Biochemist: The target is a bacterial DUF1616 domain-containing protein: MGILNEDKKAEDYPTRAAVNDTISFYVTVGNHLKRDLSFQVQVKRGNKDTKLAPDVPTNGSLDFIVGNFTISNREDWISQKLNISFSQIGENQIIITELWQIKNNIPEFYTKLWVRLNITN

The starting nanobody, numbered sequentially along its chain, is: QVQLVESGGGLVQAGGSLRLSCAASGYTSGIYYMGWYRQAPGKERELVAGINIDVGLTYYADSVKGRFTISRDNAKNTVYLQMNSLKPEDTAVYYCAAQQLRKTLIRYWGQGTQVTVSS

In silico complex, binder last:
């Protein structure tokens, strides 16, 4: 799993944005499971109090779900352009992307990535 | 291109129930996800319940699991939110949204309906 900036590069993520400004990004998923991967991506907002413990979903505020998709073994997927904004001023705000596998029509948490930023006027 | 019309909000006592409806019209081809969001003053808008249109997979925020049920009418491009055992903390403006898959991911919003839960 990866997060790409608006130029589709895994670098130079924004460190600040204004309230209600659109932040554009992409998510990538590669399948190395030796079987088809069915999945969804959950996009959440976090803040300074959000717990980012390994191997569990965050308690961030869910904004939207992308999916469901299925990709074959050894295939890669890149999302459409995704947009998120923050309506509240704050330091240490977080864009969170969570990968959830779909097994027997049940989402199971797999992994997460995130980027931190400050939201200003 | 897509219009969403919500109904069913209002004032209700704690422990009560409300049923929200959202009808999608216009160019609805490619809508793959519909959901209900809520926003209380000073908070971010968040998804509380959603449904994948093709496979029927549902999502519920932890704060509403067991109390809220999302459903759809396949023939009408309409989703419903049954809200039971309402609490004062459920007070918010509730928005219907639809996600349409084109070259970009597009989200359409209803105008919102107020839900107020008195203690």
């Amino acid at each position: 799993m990866g997060i790409l900036n608006e130029d589709k590069k895994a670098e130079d993520y924004p460190t600040r944005a204004a309230v209600n400004d659109t932040i554009s990004f992409y998510v990538t998923v590669g399948n190395h499971l030796k079987r088809d991967l069915s999945f969804q991506v959950q996009v959440k907002r976090g803040n300074k109090d959000t717990k980012l413990a390994p191997d569990v979903p965050t308690n961030g505020s869910l904004d939207f779900i992308v999916g469901n998709f299925t990709i074959s073994n050894r295939e890669d997927w890149i999302s459409q352009k995704l947009n998120i904004s923050f309506s509240q001023i704050g330091e240490n705000q977080i864009i969170i992307t969570e990968l959830w596998q779909i097994k027997n029509n049940i989402p199971e948490f797999y992994t997460k990535l995130w980027v931190r930023l400050n939201i200003t006027n | 291109q897509v219009q969403l019309v919500e109904s069913g909000g209002g004032l209700v006592q704690a422990g009560g129930s409300l049923r929200l409806s959202c009808a999608a019209s216009g160019y609805t081809s490619g809508i793959y996800y519909m959901g209900w969001y809520r926003q209380a003053p000073g908070k971010e808008r968040e998804l509380v319940a959603g449904i994948n249109i093709d496979v029927g997979l549902t999502y519920y925020a932890d704060s509403v699991k067991g109390r809220f049920t999302i459903s759809r009418d396949n023939a009408k491009n309409t989703v419903y939110l049954q809200m039971n055992s309402l609490k004062p903390e459920d007070t918010a403006v509730y928005y219907c949204a639809a996600q349409q898959l084109r070259k970009t991911l597009i989200r359409y919003w209803g105008q919102g309906t107020q839900v107020t839960v008195s203690s």

Structural biologist: All structures and binding effects here are computed predictions, not measurements.

Biochemist: Is predicted binding preserved, improved or reduced following Y32V+L57V?

Structural biologist: Greatly reduced, with no reliable pose. The binder's Tyr32, in CDR1, grazes target residues Ile65 to Gly67, while Leu57, in CDR2, rests on the target's Asn105 and Pro107. Valine shortens both side chains, so either mutation could be responsible.

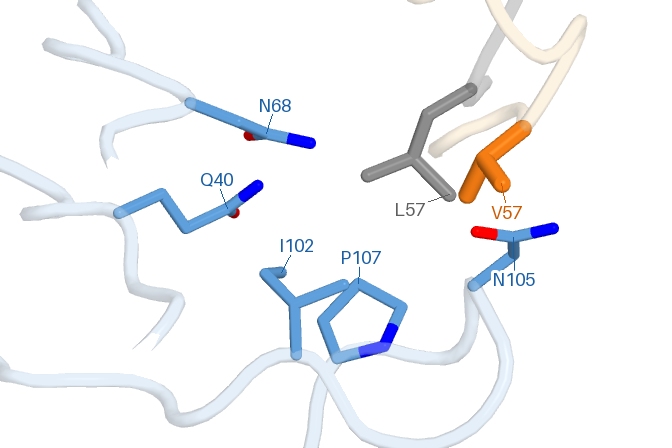
L57V near target Asn105 and Pro107, with the old side chain gray, the new one orange and target residues blue. Here and below, any dashes link polar atoms that lie close in one sampled model; some don't hold up in repeat predictions, and the text doesn't count them.

Biochemist: Before I order V55N+K103H, is it expected to hurt binding?

Structural biologist: Yes, severely; no convincing complex forms. Val55 in CDR2 only brushes the target's Asn68 and Asn105, and Lys103 in CDR3 its Gln80. Such light contacts don't explain the loss.

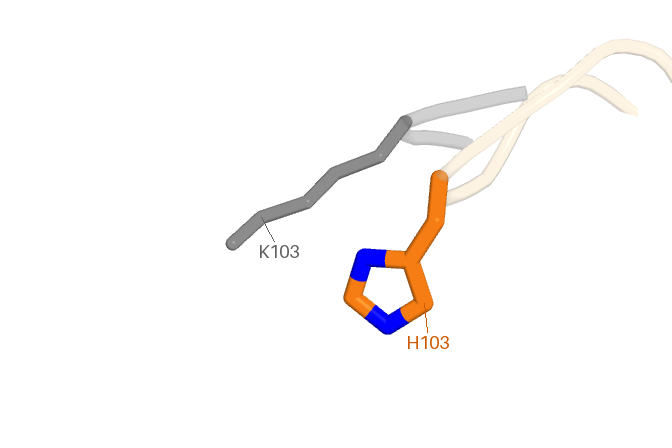
K103H, with no target residue close enough to draw.

Biochemist: Say what V55T+Q99L+T104S does to the modelled interaction.

Structural biologist: It tightens it, making this the parent sequence. Thr55 remains peripheral. In CDR3, Leu99 gives up glutamine's hydrogen bond to the target's Ile65 backbone, but Ser104 settles against its Lys81, where threonine only skimmed Gln80. The binder's Tyr32 now bonds to that Ile65 backbone and leans on target Val66. No single mutation can take the credit.

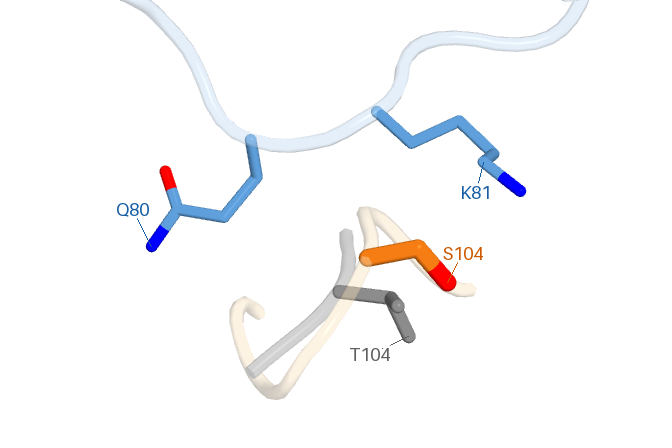
T104S beside target Gln80 and Lys81.

Biochemist: Assess whether I53V+Y59N damages predicted binding.

Structural biologist: It doesn't; binding improves, and both CDR2 mutations join the parent sequence. Position 53 makes no lasting contact either way. Tyr59 lay against the target's Leu62 and Ile65; Asn59 keeps Ile65 and hydrogen-bonds to its Gln40, while the binder's Leu57 gains target Ile102. A small amide may suit this partly polar spot, though the mutations come together.

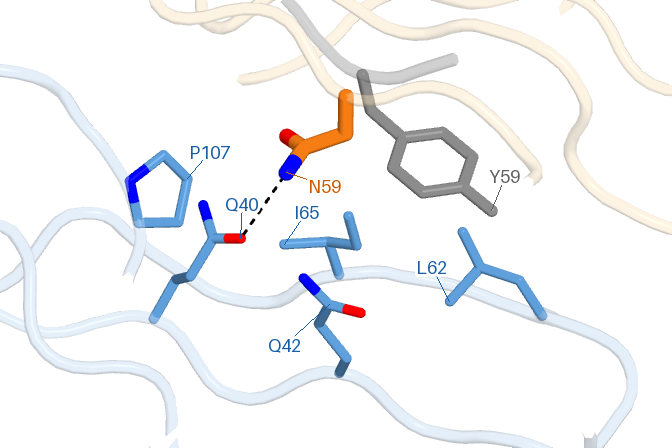
Y59N among target Gln40, Leu62 and Ile65.

Biochemist: Would ordering Y33W+T55S+S104Q give me a better predicted binder?

Structural biologist: No, a worse one. Trp33 in CDR1 loses most of tyrosine's contact with target Ile65, and Gln104 leaves target Lys81, perhaps because both are too bulky. Ser55 keeps the hydrogen bond Thr55 now makes to target Asn68 and adds a backbone bond to Asn105, but the framework's Tyr37 and Glu44 lose some packing.

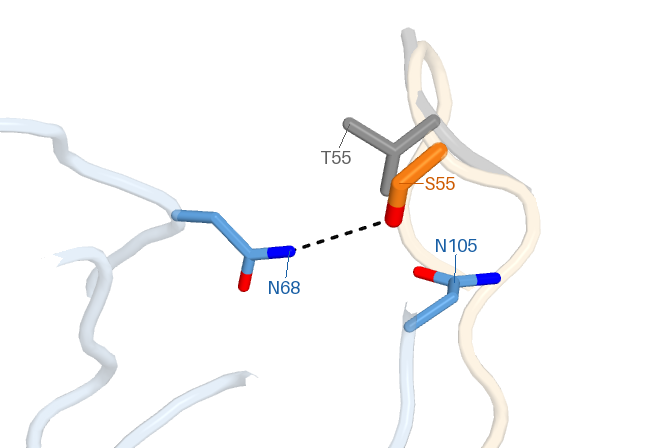
T55S beside target Asn68 and Asn105.

Biochemist: Following L57G+L105T, is modelled binding preserved, improved or reduced?

Structural biologist: Sharply reduced, without a dependable pose. Leu57 covers the target's Ile102, Asn105 and Pro107; Leu105, in CDR3, meets its Phe64 and pairs backbones with Lys81. Shrinking both leucines probably removes too much hydrophobic contact.

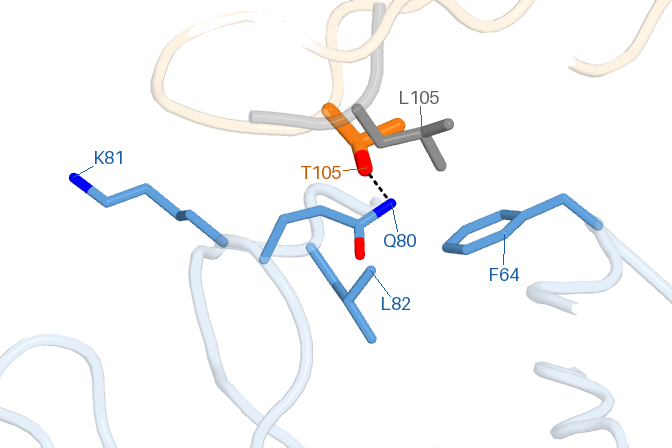
L105T near target Phe64, Lys81 and Leu82.

Biochemist: Before N59Y+R102G+S104D goes on the order sheet, does it hurt predicted binding?

Structural biologist: Yes, binding suffers. Tyr59 regains target Leu62 but forfeits the Gln40 bond. In CDR3, Gly102 makes a backbone bond to target Gln80, which arginine only brushed. Asp104 leaves target Lys81 despite their opposite charges, and the binder's Leu105 loses its backbone pairing there.

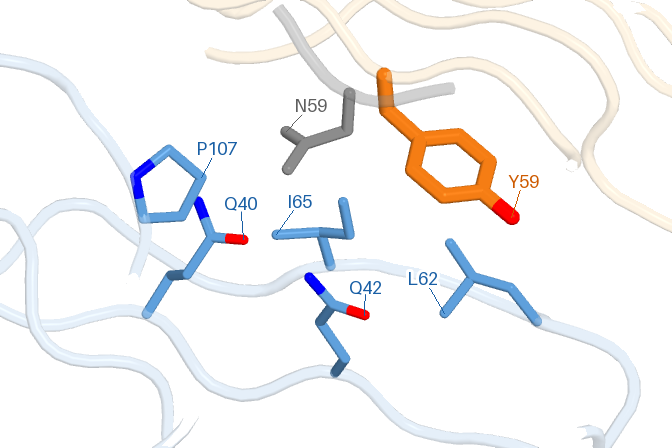
N59Y near target Gln40, Leu62 and Ile65.

Biochemist: What does N52G+T55P do to the computed interaction?

Structural biologist: It loosens it. CDR2 loses its hydrogen bonds from Asn52 to the target's Gly67 backbone and from Thr55 to its Asn68. Neither glycine nor proline has a polar side chain to replace them, a likely reason. Framework Leu47 also slips off target Ile65.

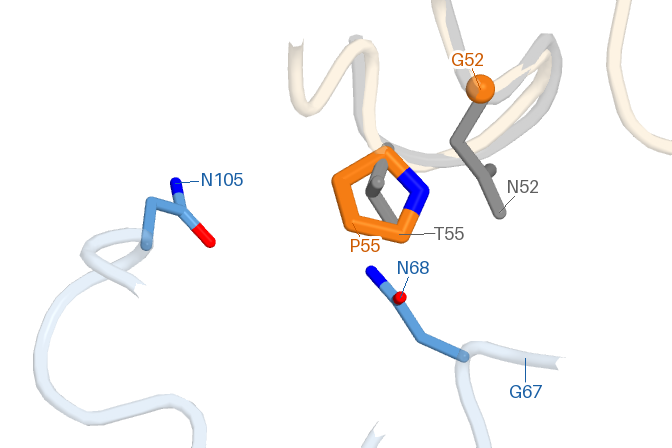
N52G and T55P near target Gly67, Asn68 and Asn105.

Biochemist: Assess whether Y32V alone damages modelled binding.

Structural biologist: It does, badly, leaving no trustworthy pose. Tyr32 bonds to the target's Ile65 backbone and rests on its Val66. Valine has neither the reach nor the hydroxyl, which probably explains why this mutation suffices.

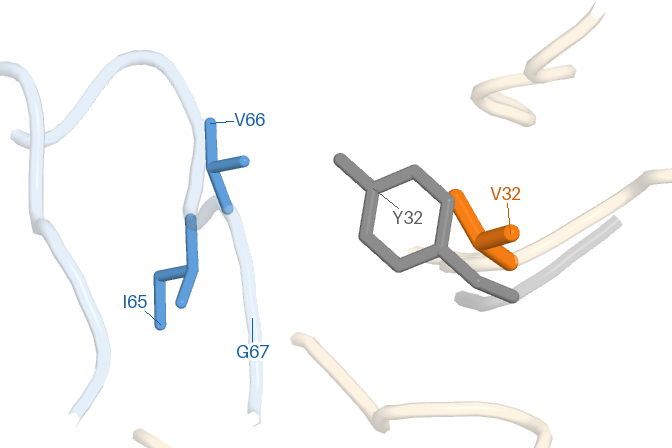
Y32V beside target Ile65, Val66 and Gly67.

Biochemist: Would Y32L+L57I be expected to give me a better binder?

Structural biologist: No, a far worse one, with no settled placement. Leucine cannot supply Tyr32's hydrogen bond to target Ile65. Isoleucine branches differently from Leu57 and might fit target Ile102 and Pro107 less well, but losing the tyrosine could be enough.

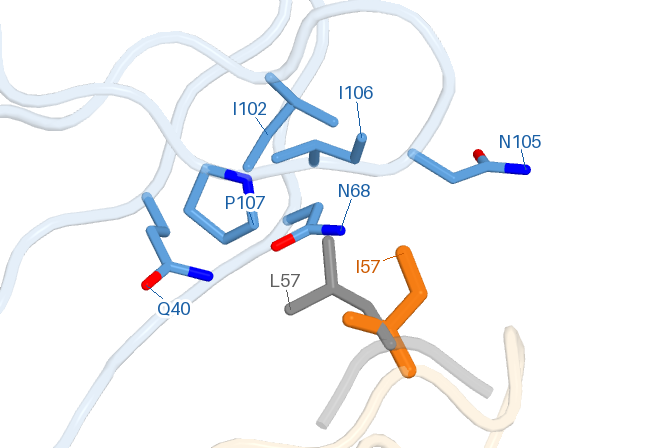
L57I near target Ile102, Asn105 and Pro107.

Biochemist: Is predicted binding preserved, improved or reduced by S104K?

Structural biologist: Heavily reduced; the pose becomes uncertain. Ser104 sits against the target's Lys81, so another lysine may bring both crowding and charge repulsion. Glutamine and aspartate also lose that contact, suggesting that size matters.

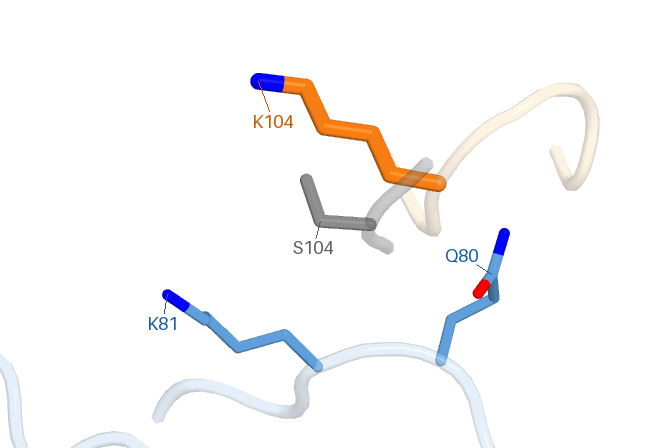
S104K near target Gln80 and Lys81.

Biochemist: Before I order N52D+N59Y+L105Q, does it hurt binding in the prediction?

Structural biologist: Yes, greatly, and the nanobody docks differently. Asp52 leaves the target's Gly67 for Trp114 and a salt bridge with Arg116. Tyr59 moves from its Gln40 and Ile65 to Ala53 and Val56, and Gln105 from its Phe64 and Lys81 to Met1, Thr111 and Lys112. These contacts evidently don't compensate for the original site.

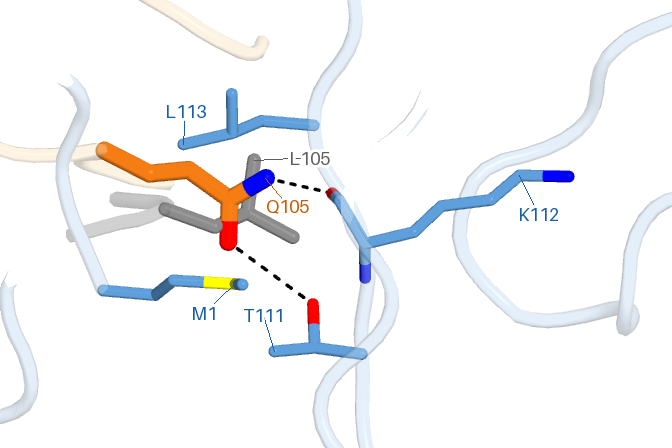
L105Q near target Met1, Thr111 and Lys112, with the parent binder superimposed on this round's model.

Biochemist: Say what Y32R+L57F does to the predicted interaction.

Structural biologist: It loosens it drastically, and no credible pose emerges. Arginine can donate hydrogen bonds, but lacks the ring Tyr32 lays on target Val66. Phenylalanine may crowd Leu57's place by target Ile102 and Pro107, though this round cannot separate the effects.

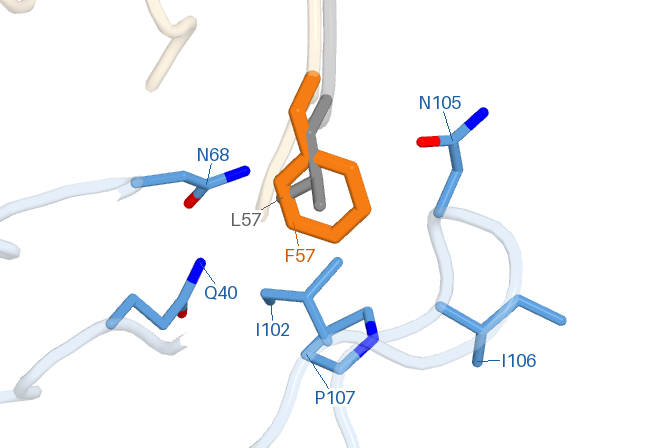
L57F near target Ile102, Asn105 and Pro107.

Biochemist: Assess whether I31T damages computed binding.

Structural biologist: It doesn't; binding improves, and Thr31 enters the parent sequence. Neither residue at this CDR1 position holds a target contact, so the effect looks indirect. The gains appear in CDR3: Leu101 meets target Val66, Leu105's backbone bonds to target Asn83, and Arg107 bonds to the Asn83 backbone.

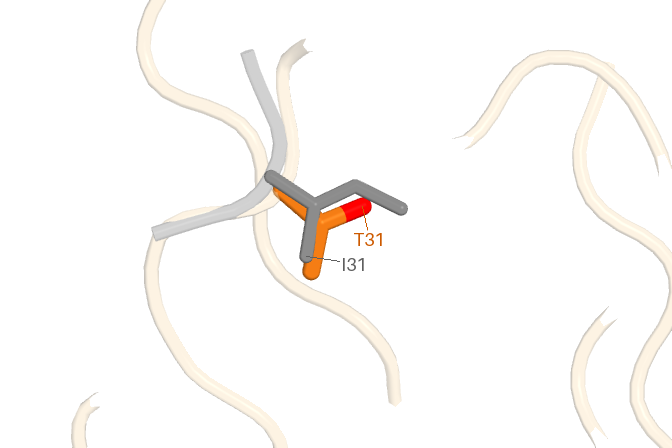
I31T, with no target residue within drawing range.

Biochemist: Would ordering N59G give me a better binder, by prediction?

Structural biologist: No, a much worse one. Glycine loses both Asn59's bond to target Gln40 and its contact with Ile65. The binder's Thr55 and Leu105 also lose their bonds to target Asn68 and Asn83. Tyrosine and asparagine both reach Ile65, so a side chain here probably steadies the wider interface.

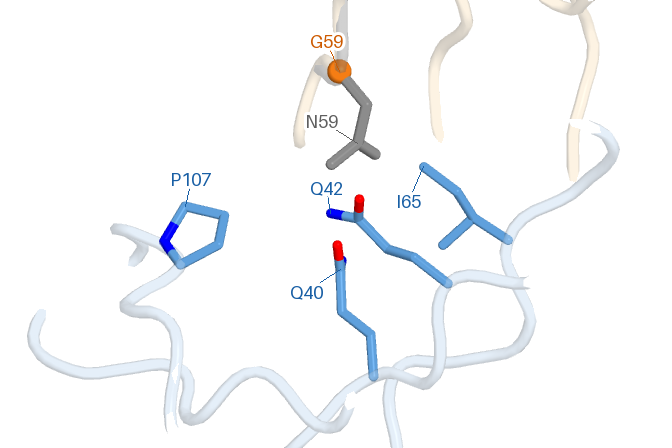
N59G near target Gln40 and Ile65.

Biochemist: Is modelled binding preserved, improved or reduced following Y33I+R102G+R107Y?

Structural biologist: Strongly reduced, and the pose shifts. Ile33 hardly reaches target Ile65, where tyrosine sat, while Gly102 again bonds to target Gln80. Tyr107 replaces arginine's salt bridge to target Asp63 with a neutral hydrogen bond and loses Phe64 and Asn83. The binder's Tyr32 and Asn52 lose their bonds too. The missing charge plausibly contributes, but isn't isolated.

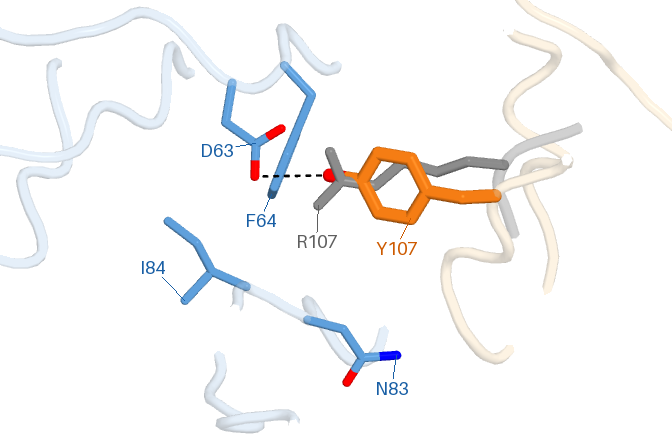
R107Y near target Asp63, Phe64 and Asn83.

Biochemist: Which design comes out best overall?

Structural biologist: The one carrying I31T+I53V+V55T+Y59N+Q99L+T104S, with a confident interface and far better predicted binding than the start: QVQLVESGGGLVQAGGSLRLSCAASGYTSGTYYMGWYRQAPGKERELVAGINVDTGLTNYADSVKGRFTISRDNAKNTVYLQMNSLKPEDTAVYYCAALQLRKSLIRYWGQGTQVTVSS

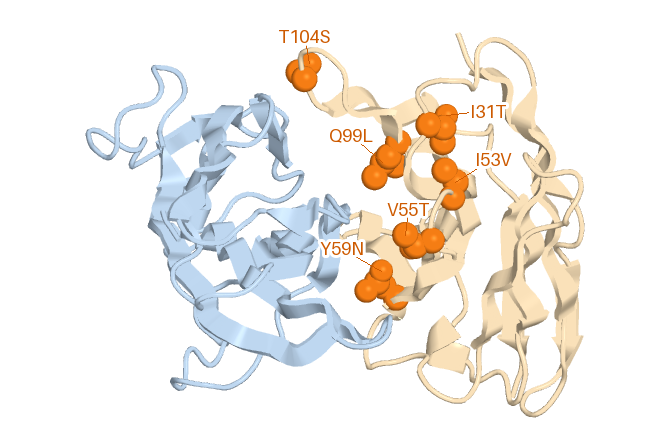
The final complex, with the target pale blue, the binder pale orange and mutated side chains as orange spheres.

Biochemist: What does this target want from a binder?

Structural biologist: The predictions favor gripping its Leu62 to Asn68 stretch with both nonpolar packing and hydrogen bonds. On the binder, that means tyrosines at 32 and 33, polar Asn52 and Thr55, and positive Arg107 opposite target Asp63. Framework Tyr37 and Leu47 join in, while Glu44 forms a salt bridge with target Arg45.

Around that core, they favor binder leucines at 57, against target Ile102 and Pro107, and at 105, against Phe64 and Leu82. Asparagine at 59 suits target Gln40, a small serine at 104 suits Lys81, and threonine at 31 seems to help indirectly.

The clearest mutations to avoid, each tested alone, are valine at 32, glycine at 59 and lysine at 104. Replacing binder residues 33, 52, 57, 105 or 107 also accompanies weaker predicted binding, but only in combinations, so those preferences are less certain.